User: What is the starting design, and how does it sit on its target?
The target is the molybdopterin synthase sulfur carrier subunit from a Gemmatimonadota bacterium: MSLRVQTLLFAAYRDLAGTGSVEVDLRDGATVADLVSALRSRGGGFARLPEQPAVAVNHRYARPDRPLSAGDEVALIPPVAGG
The starting binder is a nanobody: QVQLQESGGGLVQAGGSLRLSCAASGNIRSLILMGWYRQAPGKEREFVAAIYGDDDTLYADSVKGRFTISRDNAKNTVYLQMNSLKPEDTAVYYCASILYGYWGQGTQVTVSS

A model of the two together, with the target as the first chain:
Amino acid sequence: MSLRVQTLLFAAYRDLAGTGSVEVDLRDGATVADLVSALRSRGGGFARLPEQPAVAVNHRYARPDRPLSAGDEVALIPPVAGG
Amino acid sequence: QVQLQESGGGLVQAGGSLRLSCAASGNIRSLILMGWYRQAPGKEREFVAAIYGDDDTLYADSVKGRFTISRDNAKNTVYLQMNSLKPEDTAVYYCASILYGYWGQGTQVTVSS
């Protein structure tokens, strides 16, 4: 039916979204890319997040096509300064 | 491979303070996203605090205003200052690298009423 994931937002992403943590409900089979789209669809500052941010799932970098599971912890990783 | 070792846990009265340390065997500066998690008996491990870079911090709502995470790159150490401790803070506290899957062995914090 659906899955719920916690998404952590740091630095500029936290500032844009106005929050450092958000729980997102997604359809079964949703991927990292689907999560990012769902976040951006919230509007306001969320819509200003990049379309393809660096993402970690359960403490490991993940590709956009990685499927998500209920209870996964996702972190959007801003670029390092000066990078 | 980085190894993380927590210290500073112990028994403390409610309202008291503890400072946890997490010493790394490798260069902690390359571990840009570090955090603390905790696990009480019979519960799932839960997020407590994280630090991105040198000073960009995030806290779980249950500890906000009471706990402070910091890091000292010269000492290869991450800290968790815990103030105004409550019995519900009793848990094993783990230091972790959020991006690279490194975890410490845990340090017990017990808060008595």

Advisor: Its placement on the target is uncertain. All structures and binding effects here are computed estimates that only experiments could confirm. Residues are numbered sequentially along each chain, without an antibody numbering scheme.

User: Would Y52F, in the binder's CDR2, be worth keeping?

Advisor: No, predicted binding declines. The edit removes a hydroxyl, but neither version has a dependable pose, so contacts cannot explain the result. The starting design remains the current lead.

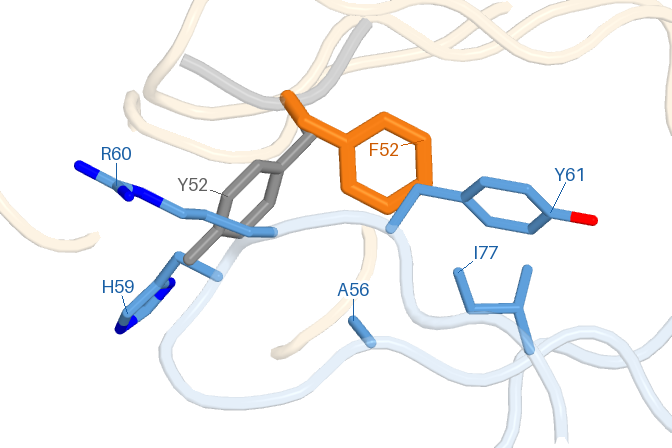
Y52F near target His59, Tyr61 and Ile77, with the old binder overlaid on the new pose, the old side chain gray, the new orange and target residues blue. Throughout, dashed lines are the polar contacts of just the one model drawn; only those that persist from model to model count as bonds in the text.

User: Does L33I+L58I+Y100R help, hurt or make no difference?

Advisor: It helps greatly in the predictions and becomes the current lead. A defined pose emerges: Ile33 in CDR1 rests against target Phe10 and Ile77, while Ile58 in CDR2 meets target Leu8, Phe10, Arg14 and Gly20. Arg100 in CDR3 only grazes target His59. The isoleucines plausibly suit this largely hydrophobic surface, though this candidate cannot separate the three edits.

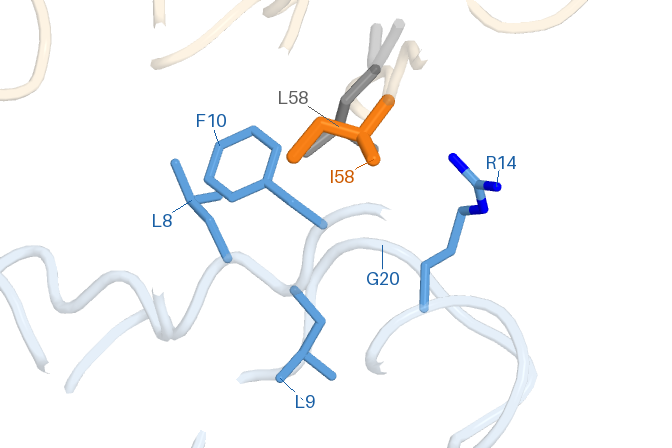
L58I beside target Leu8, Phe10, Arg14 and Gly20.

User: With Y52F+D54E+D55T, would the binder hold on more firmly?

Advisor: Yes, a firmer hold is predicted, and all three edits carry forward. Tyr52 touches target Phe10 and Pro78 and hydrogen-bonds to the Pro78 backbone. Phe52 gives up that bond but adds target Ala11 and Val80, both nonpolar partners. Binder positions 54 and 55 make no lasting contact before or after, and their share of the gain is unknown.

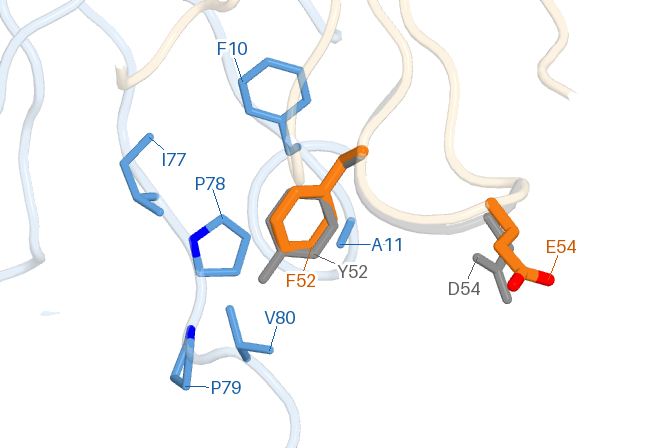
Y52F+D54E with target Phe10, Ala11, Pro78 and Val80.

User: How does L99H compare with the current lead?

Advisor: Its predicted affinity falls far short. Leu99 in CDR3 lies against target Tyr61 and Ile77. Histidine keeps Tyr61 and hydrogen-bonds to it, but loses Ile77. Elsewhere, binder Ile32 gains target Val80, and the backbones of binder Arg100 and Gly101 bond to that of target His59, which binder Ile98 stops touching. The new bonds apparently cannot replace the lost hydrophobic packing.

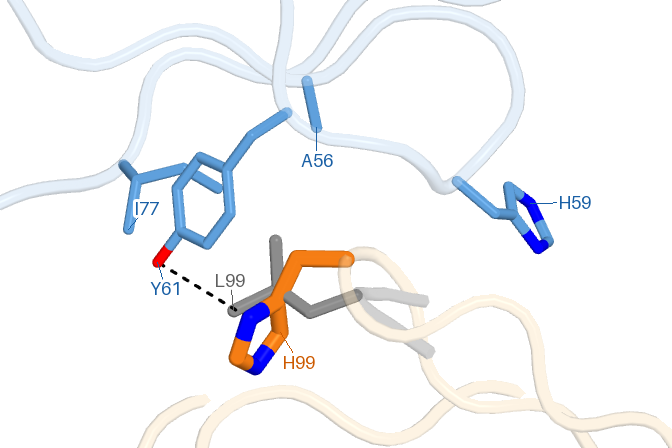
L99H beside target His59, Tyr61 and Ile77.

User: Would I33V+S97N+L99F be worth adopting?

Advisor: No, predicted binding drops sharply, and the pose becomes unreliable. The candidate shortens Ile33 against target Phe10 and Ile77, enlarges Leu99 against target Tyr61 and Ile77, and alters Ser97 near target His59. Disturbing both partners of Ile77 may be costly, but no single edit can be blamed.

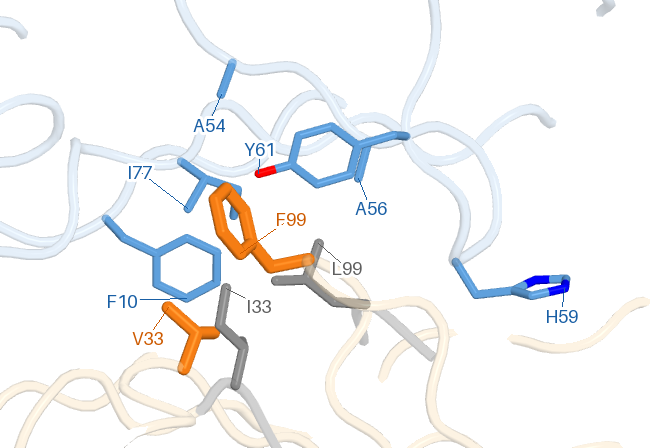
I33V+L99F with target Phe10, Tyr61 and Ile77.

User: How would you rate I33M?

Advisor: It hurts predicted binding badly. Methionine touches target Phe10 and Ile77 just as isoleucine does, so the contacts leave the loss unexplained. Perhaps a flexible, unbranched chain fits less snugly.

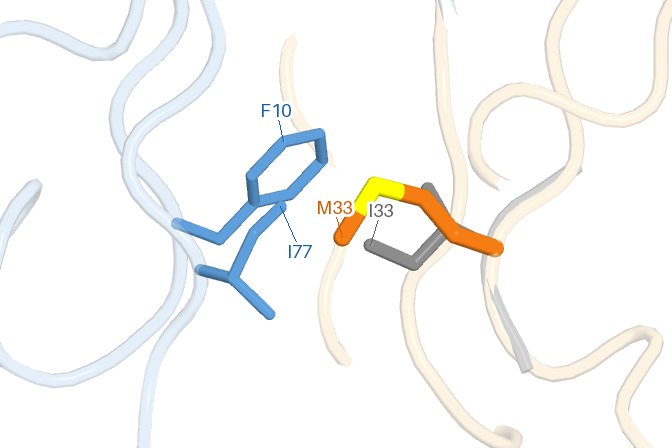
I33M against target Phe10 and Ile77.

User: Would I98P give a firmer grip?

Advisor: No, a much weaker one is expected. Ile98 leans on target His59, whereas the proline candidate has no clear placement. Proline restricts the backbone and removes its amide hydrogen, which may distort CDR3.

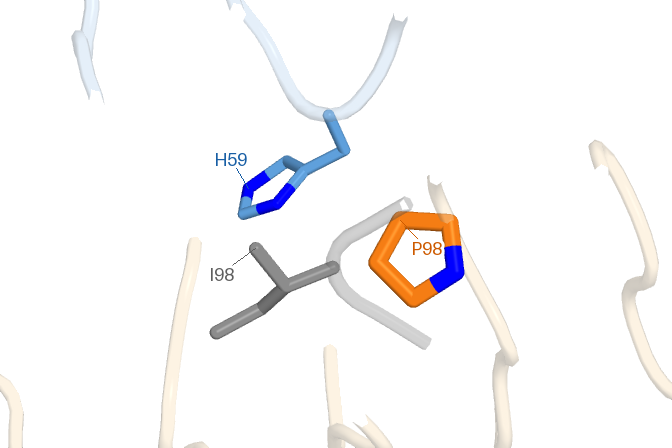
I98P near target His59.

User: Where does R100Q stand against the current lead?

Advisor: It outperforms it in predicted affinity and takes its place. Both side chains only brush target His59, so contacts do not account for the gain. Removing a positive charge near target Arg60 might ease repulsion.

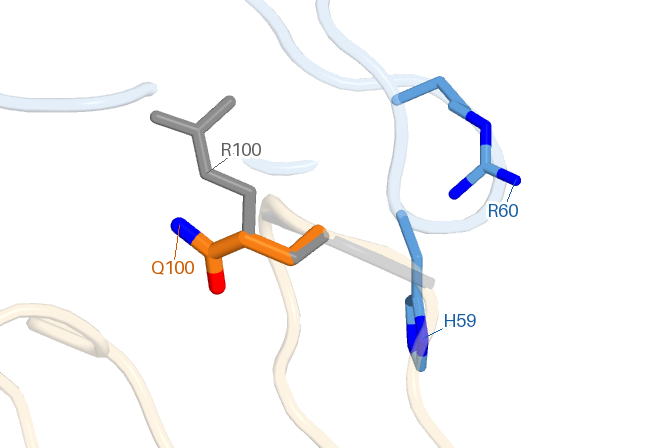
R100Q near target His59 and Arg60.

User: Is I33L worth keeping?

Advisor: No, modelled binding declines. Leucine retains target Phe10 but loses Ile77. Since leucine and isoleucine are the same size, this suggests that the position of the branch matters for spanning both residues.

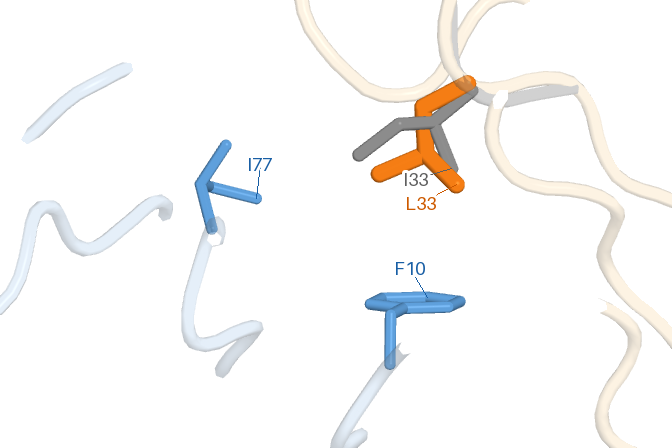
I33L beside target Phe10 and Ile77.

User: Is F52N+T57N+L99M helpful, harmful or neutral?

Advisor: Very harmful in the predictions, with no convincing pose left. It replaces Phe52, whose ring meets target Phe10, Pro78 and Val80; Thr57, which shares a backbone hydrogen bond with target Arg14; and Leu99, which meets target Tyr61 and Ile77. Losing the ring is a plausible cause, but the effects cannot be separated.

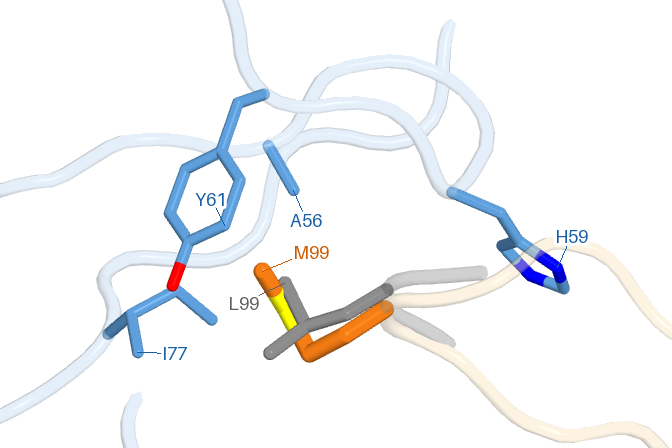
L99M near target Tyr61 and Ile77.

User: Would the binder hold more tightly with S97D?

Advisor: No, far less tightly, by prediction. Serine and aspartate both make only marginal contact with target His59, which explains little. The added charge might unsettle the binder's own CDR3.

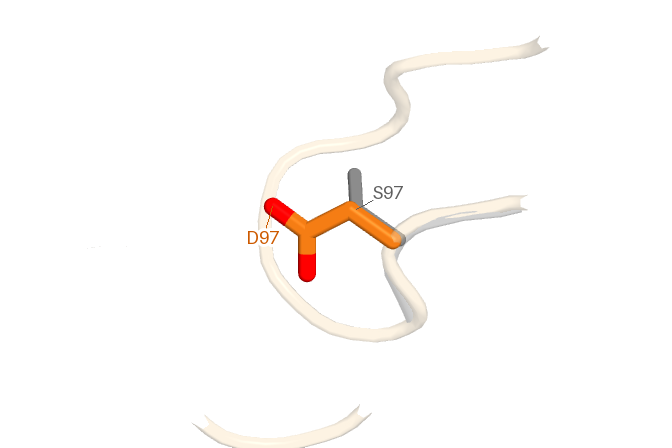
S97D, with no target residue close enough to draw.

User: How does F52Y measure up?

Advisor: It falls short of the current lead in predicted affinity. Tyrosine keeps target Phe10 and Pro78 and gains hydrogen bonds to the backbone of target Pro78 and Pro79, but loses target Val80. This isolates position 52: in this pose, nonpolar packing seems worth more than the hydroxyl's bonds, although phenylalanine fares worse in the unsettled starting design.

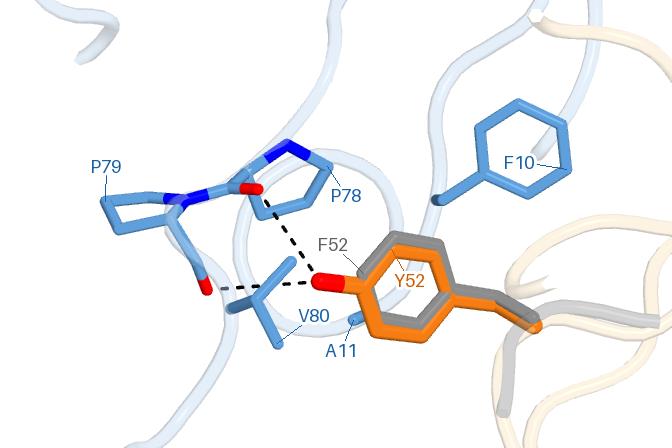
F52Y beside target Phe10, Pro78, Pro79 and Val80.

User: Would A50P be worth adopting?

Advisor: No, computed binding falls steeply. This CDR2 position still touches target Phe10, and binder Phe47 gains target Gln6. However, binder Thr57 loses its backbone hydrogen bond with target Arg14, and binder Ile58 loses Arg14 too. Proline probably shifts CDR2, with consequences several residues away.

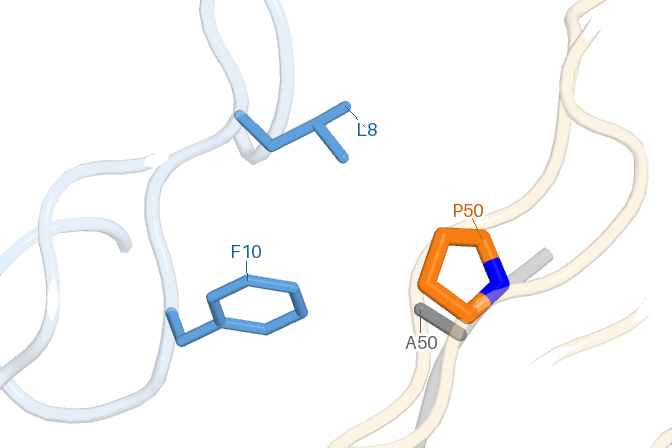
A50P near target Leu8 and Phe10.

User: What is the verdict on I33F+F52M+D56F?

Advisor: It hurts predicted binding severely, and the placement becomes uncertain. Asp56 in CDR2 touches target Ala11, hydrogen-bonds to its backbone and forms a salt bridge with target Arg14. A phenylalanine side chain can make neither polar interaction. Both Ile33 and Phe52 also change against target Phe10, so the cost of losing the aspartate alone is unknown.

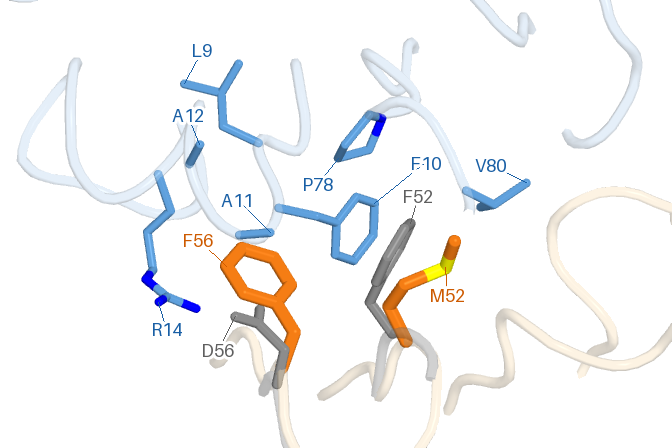
F52M+D56F overlaid on the earlier design's pose, with target Phe10, Ala11, Arg14 and Pro78.

User: Would I58V+A96L+I98Y strengthen the hold?

Advisor: No, the predicted hold is much weaker. Val58 keeps target Phe10 and Gly20 but loses Leu8 and Arg14. In CDR3, Leu96 packs against target His59, which alanine only skims. Tyr98 keeps His59, adds target Leu8 and Ala75, and hydrogen-bonds to target Glu73. These additions may fail to offset the shorter residue at 58, or their bulk may itself be harmful.

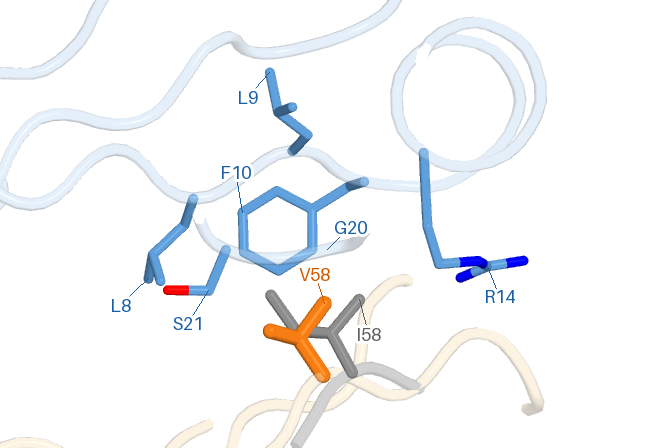
I58V beside target Leu8, Phe10, Arg14 and Gly20.

User: How does I98N compare?

Advisor: It falls well short of the current lead in predicted affinity. Isoleucine's contact with target His59 gives way to an uncertain pose. Together with the proline result, this suggests that position 98 needs both nonpolar bulk and an ordinary backbone.

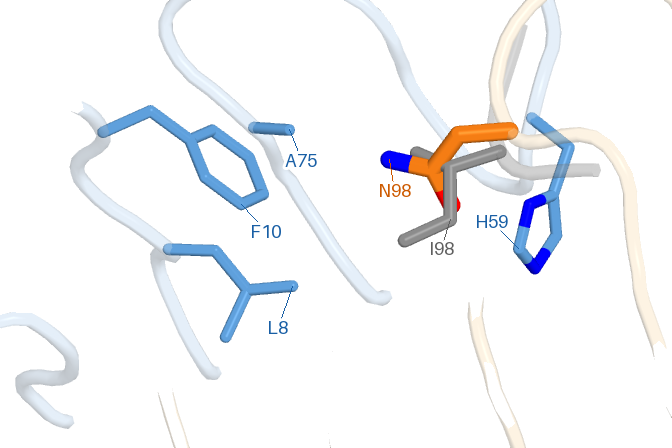
I98N with target Leu8, Phe10, His59 and Ala75.

User: Would I33L+F52Y+I58N be worth keeping?

Advisor: No, predicted binding declines greatly. Leu33 again loses target Ile77. Tyr52 loses target Val80 while touching Ala11 and bonding to the Pro78 backbone. Asn58 keeps target Phe10 and Gly20 and hydrogen-bonds to the backbone of target Leu9 and Gly20, but loses Leu8 and Arg14. The first two edits are each unfavorable alone, so asparagine's share is unclear.

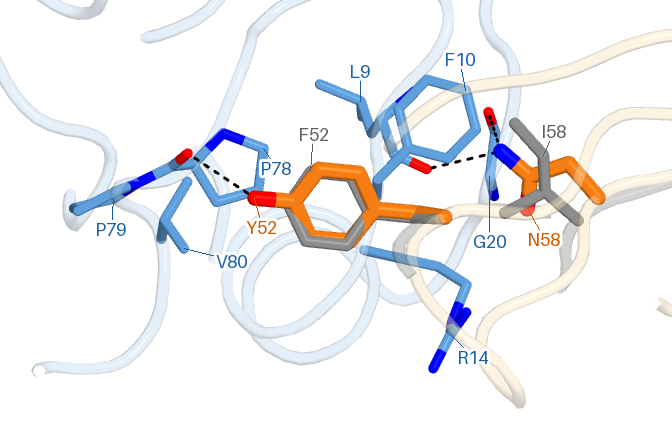
F52Y+I58N with target Leu9, Phe10, Gly20 and Pro78.

User: Does I58L help or hurt?

Advisor: It hurts considerably in the predictions. Leucine retains target Leu8, Phe10 and Gly20 but loses Arg14, as valine and asparagine do. Isoleucine's shape appears best able to reach all four, which suggests that L58I contributes to the earlier gain.

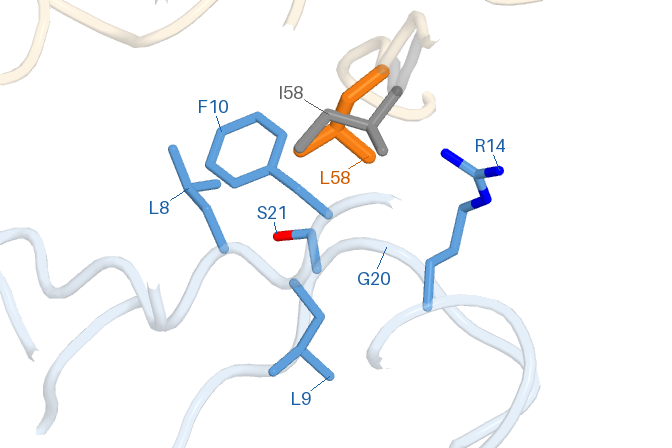
I58L beside target Leu8, Phe10, Arg14 and Gly20.

User: Would S97W make the binder hold more firmly?

Advisor: No, much less firmly, according to the predictions. Serine's faint touch on target His59 disappears, and tryptophan finds no consistent partner. That seems too little to explain the drop. As with aspartate, the larger side chain may disturb the binder's own loop.

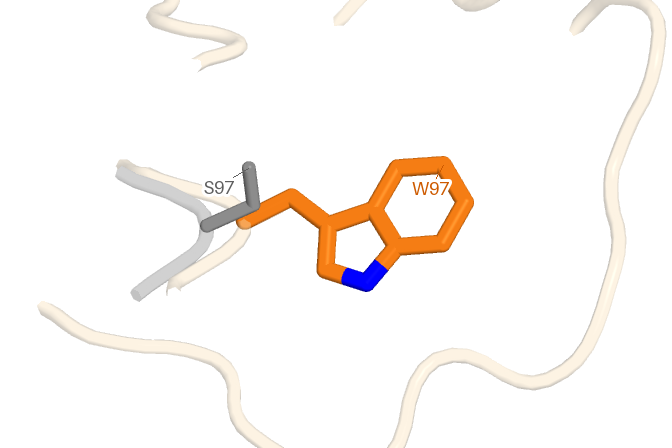
S97W, with no target residue within drawing range.

User: Which design comes out best overall?

Advisor: The candidate carrying L33I+Y52F+D54E+D55T+L58I+Y100Q, with position 100 reached by way of arginine. It has a confidently modelled interface and far better predicted binding than the start.
Its sequence is: QVQLQESGGGLVQAGGSLRLSCAASGNIRSLIIMGWYRQAPGKEREFVAAIFGETDTIYADSVKGRFTISRDNAKNTVYLQMNSLKPEDTAVYYCASILQGYWGQGTQVTVSS

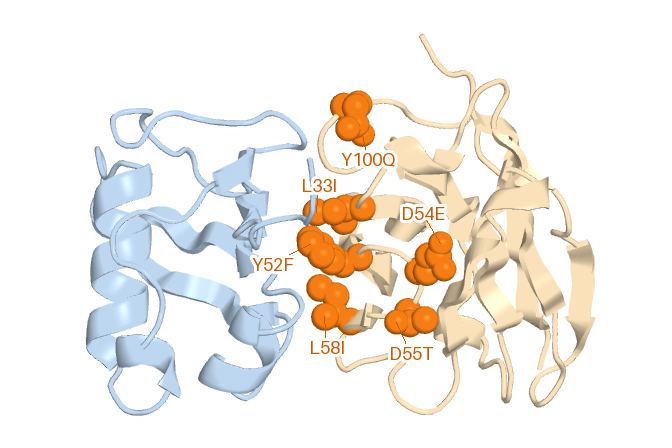
The whole final complex, with the target pale blue, the binder pale orange and side chains that differ from the start as orange spheres.

User: What does this target want from a binder?

Advisor: The predictions favor closely fitted nonpolar side chains around target Phe10, supplied by binder Ile33, Ala50, Phe52 and Ile58. Isoleucine at 33 also reaches target Ile77, and at 58 it reaches target Leu8 and Arg14. Phenylalanine at 52 covers target Pro78 and Val80, with binder Ile32 also touching Val80. In CDR3, they favor Ile98 against target His59 and Leu99 across target Tyr61 and Ile77, with small Ser97 and neutral Gln100 alongside.

Binder Asp56 and Thr57 provide polar links to target Arg14, and Asp56 also bonds to target Ala11. From the framework, Phe47 meets target Leu8, Trp103 meets target His59, and Tyr37 hydrogen-bonds to target His59 and Glu73. None of these binder residues is tested alone.

The predictions disfavor proline at 50 or 98, asparagine at 98, aspartate or tryptophan at 97, and even similar-sized replacements for the isoleucines at 33 and 58. They also argue against trading hydrophobic packing for extra hydrogen bonds, as tyrosine at 52 and histidine at 99 do.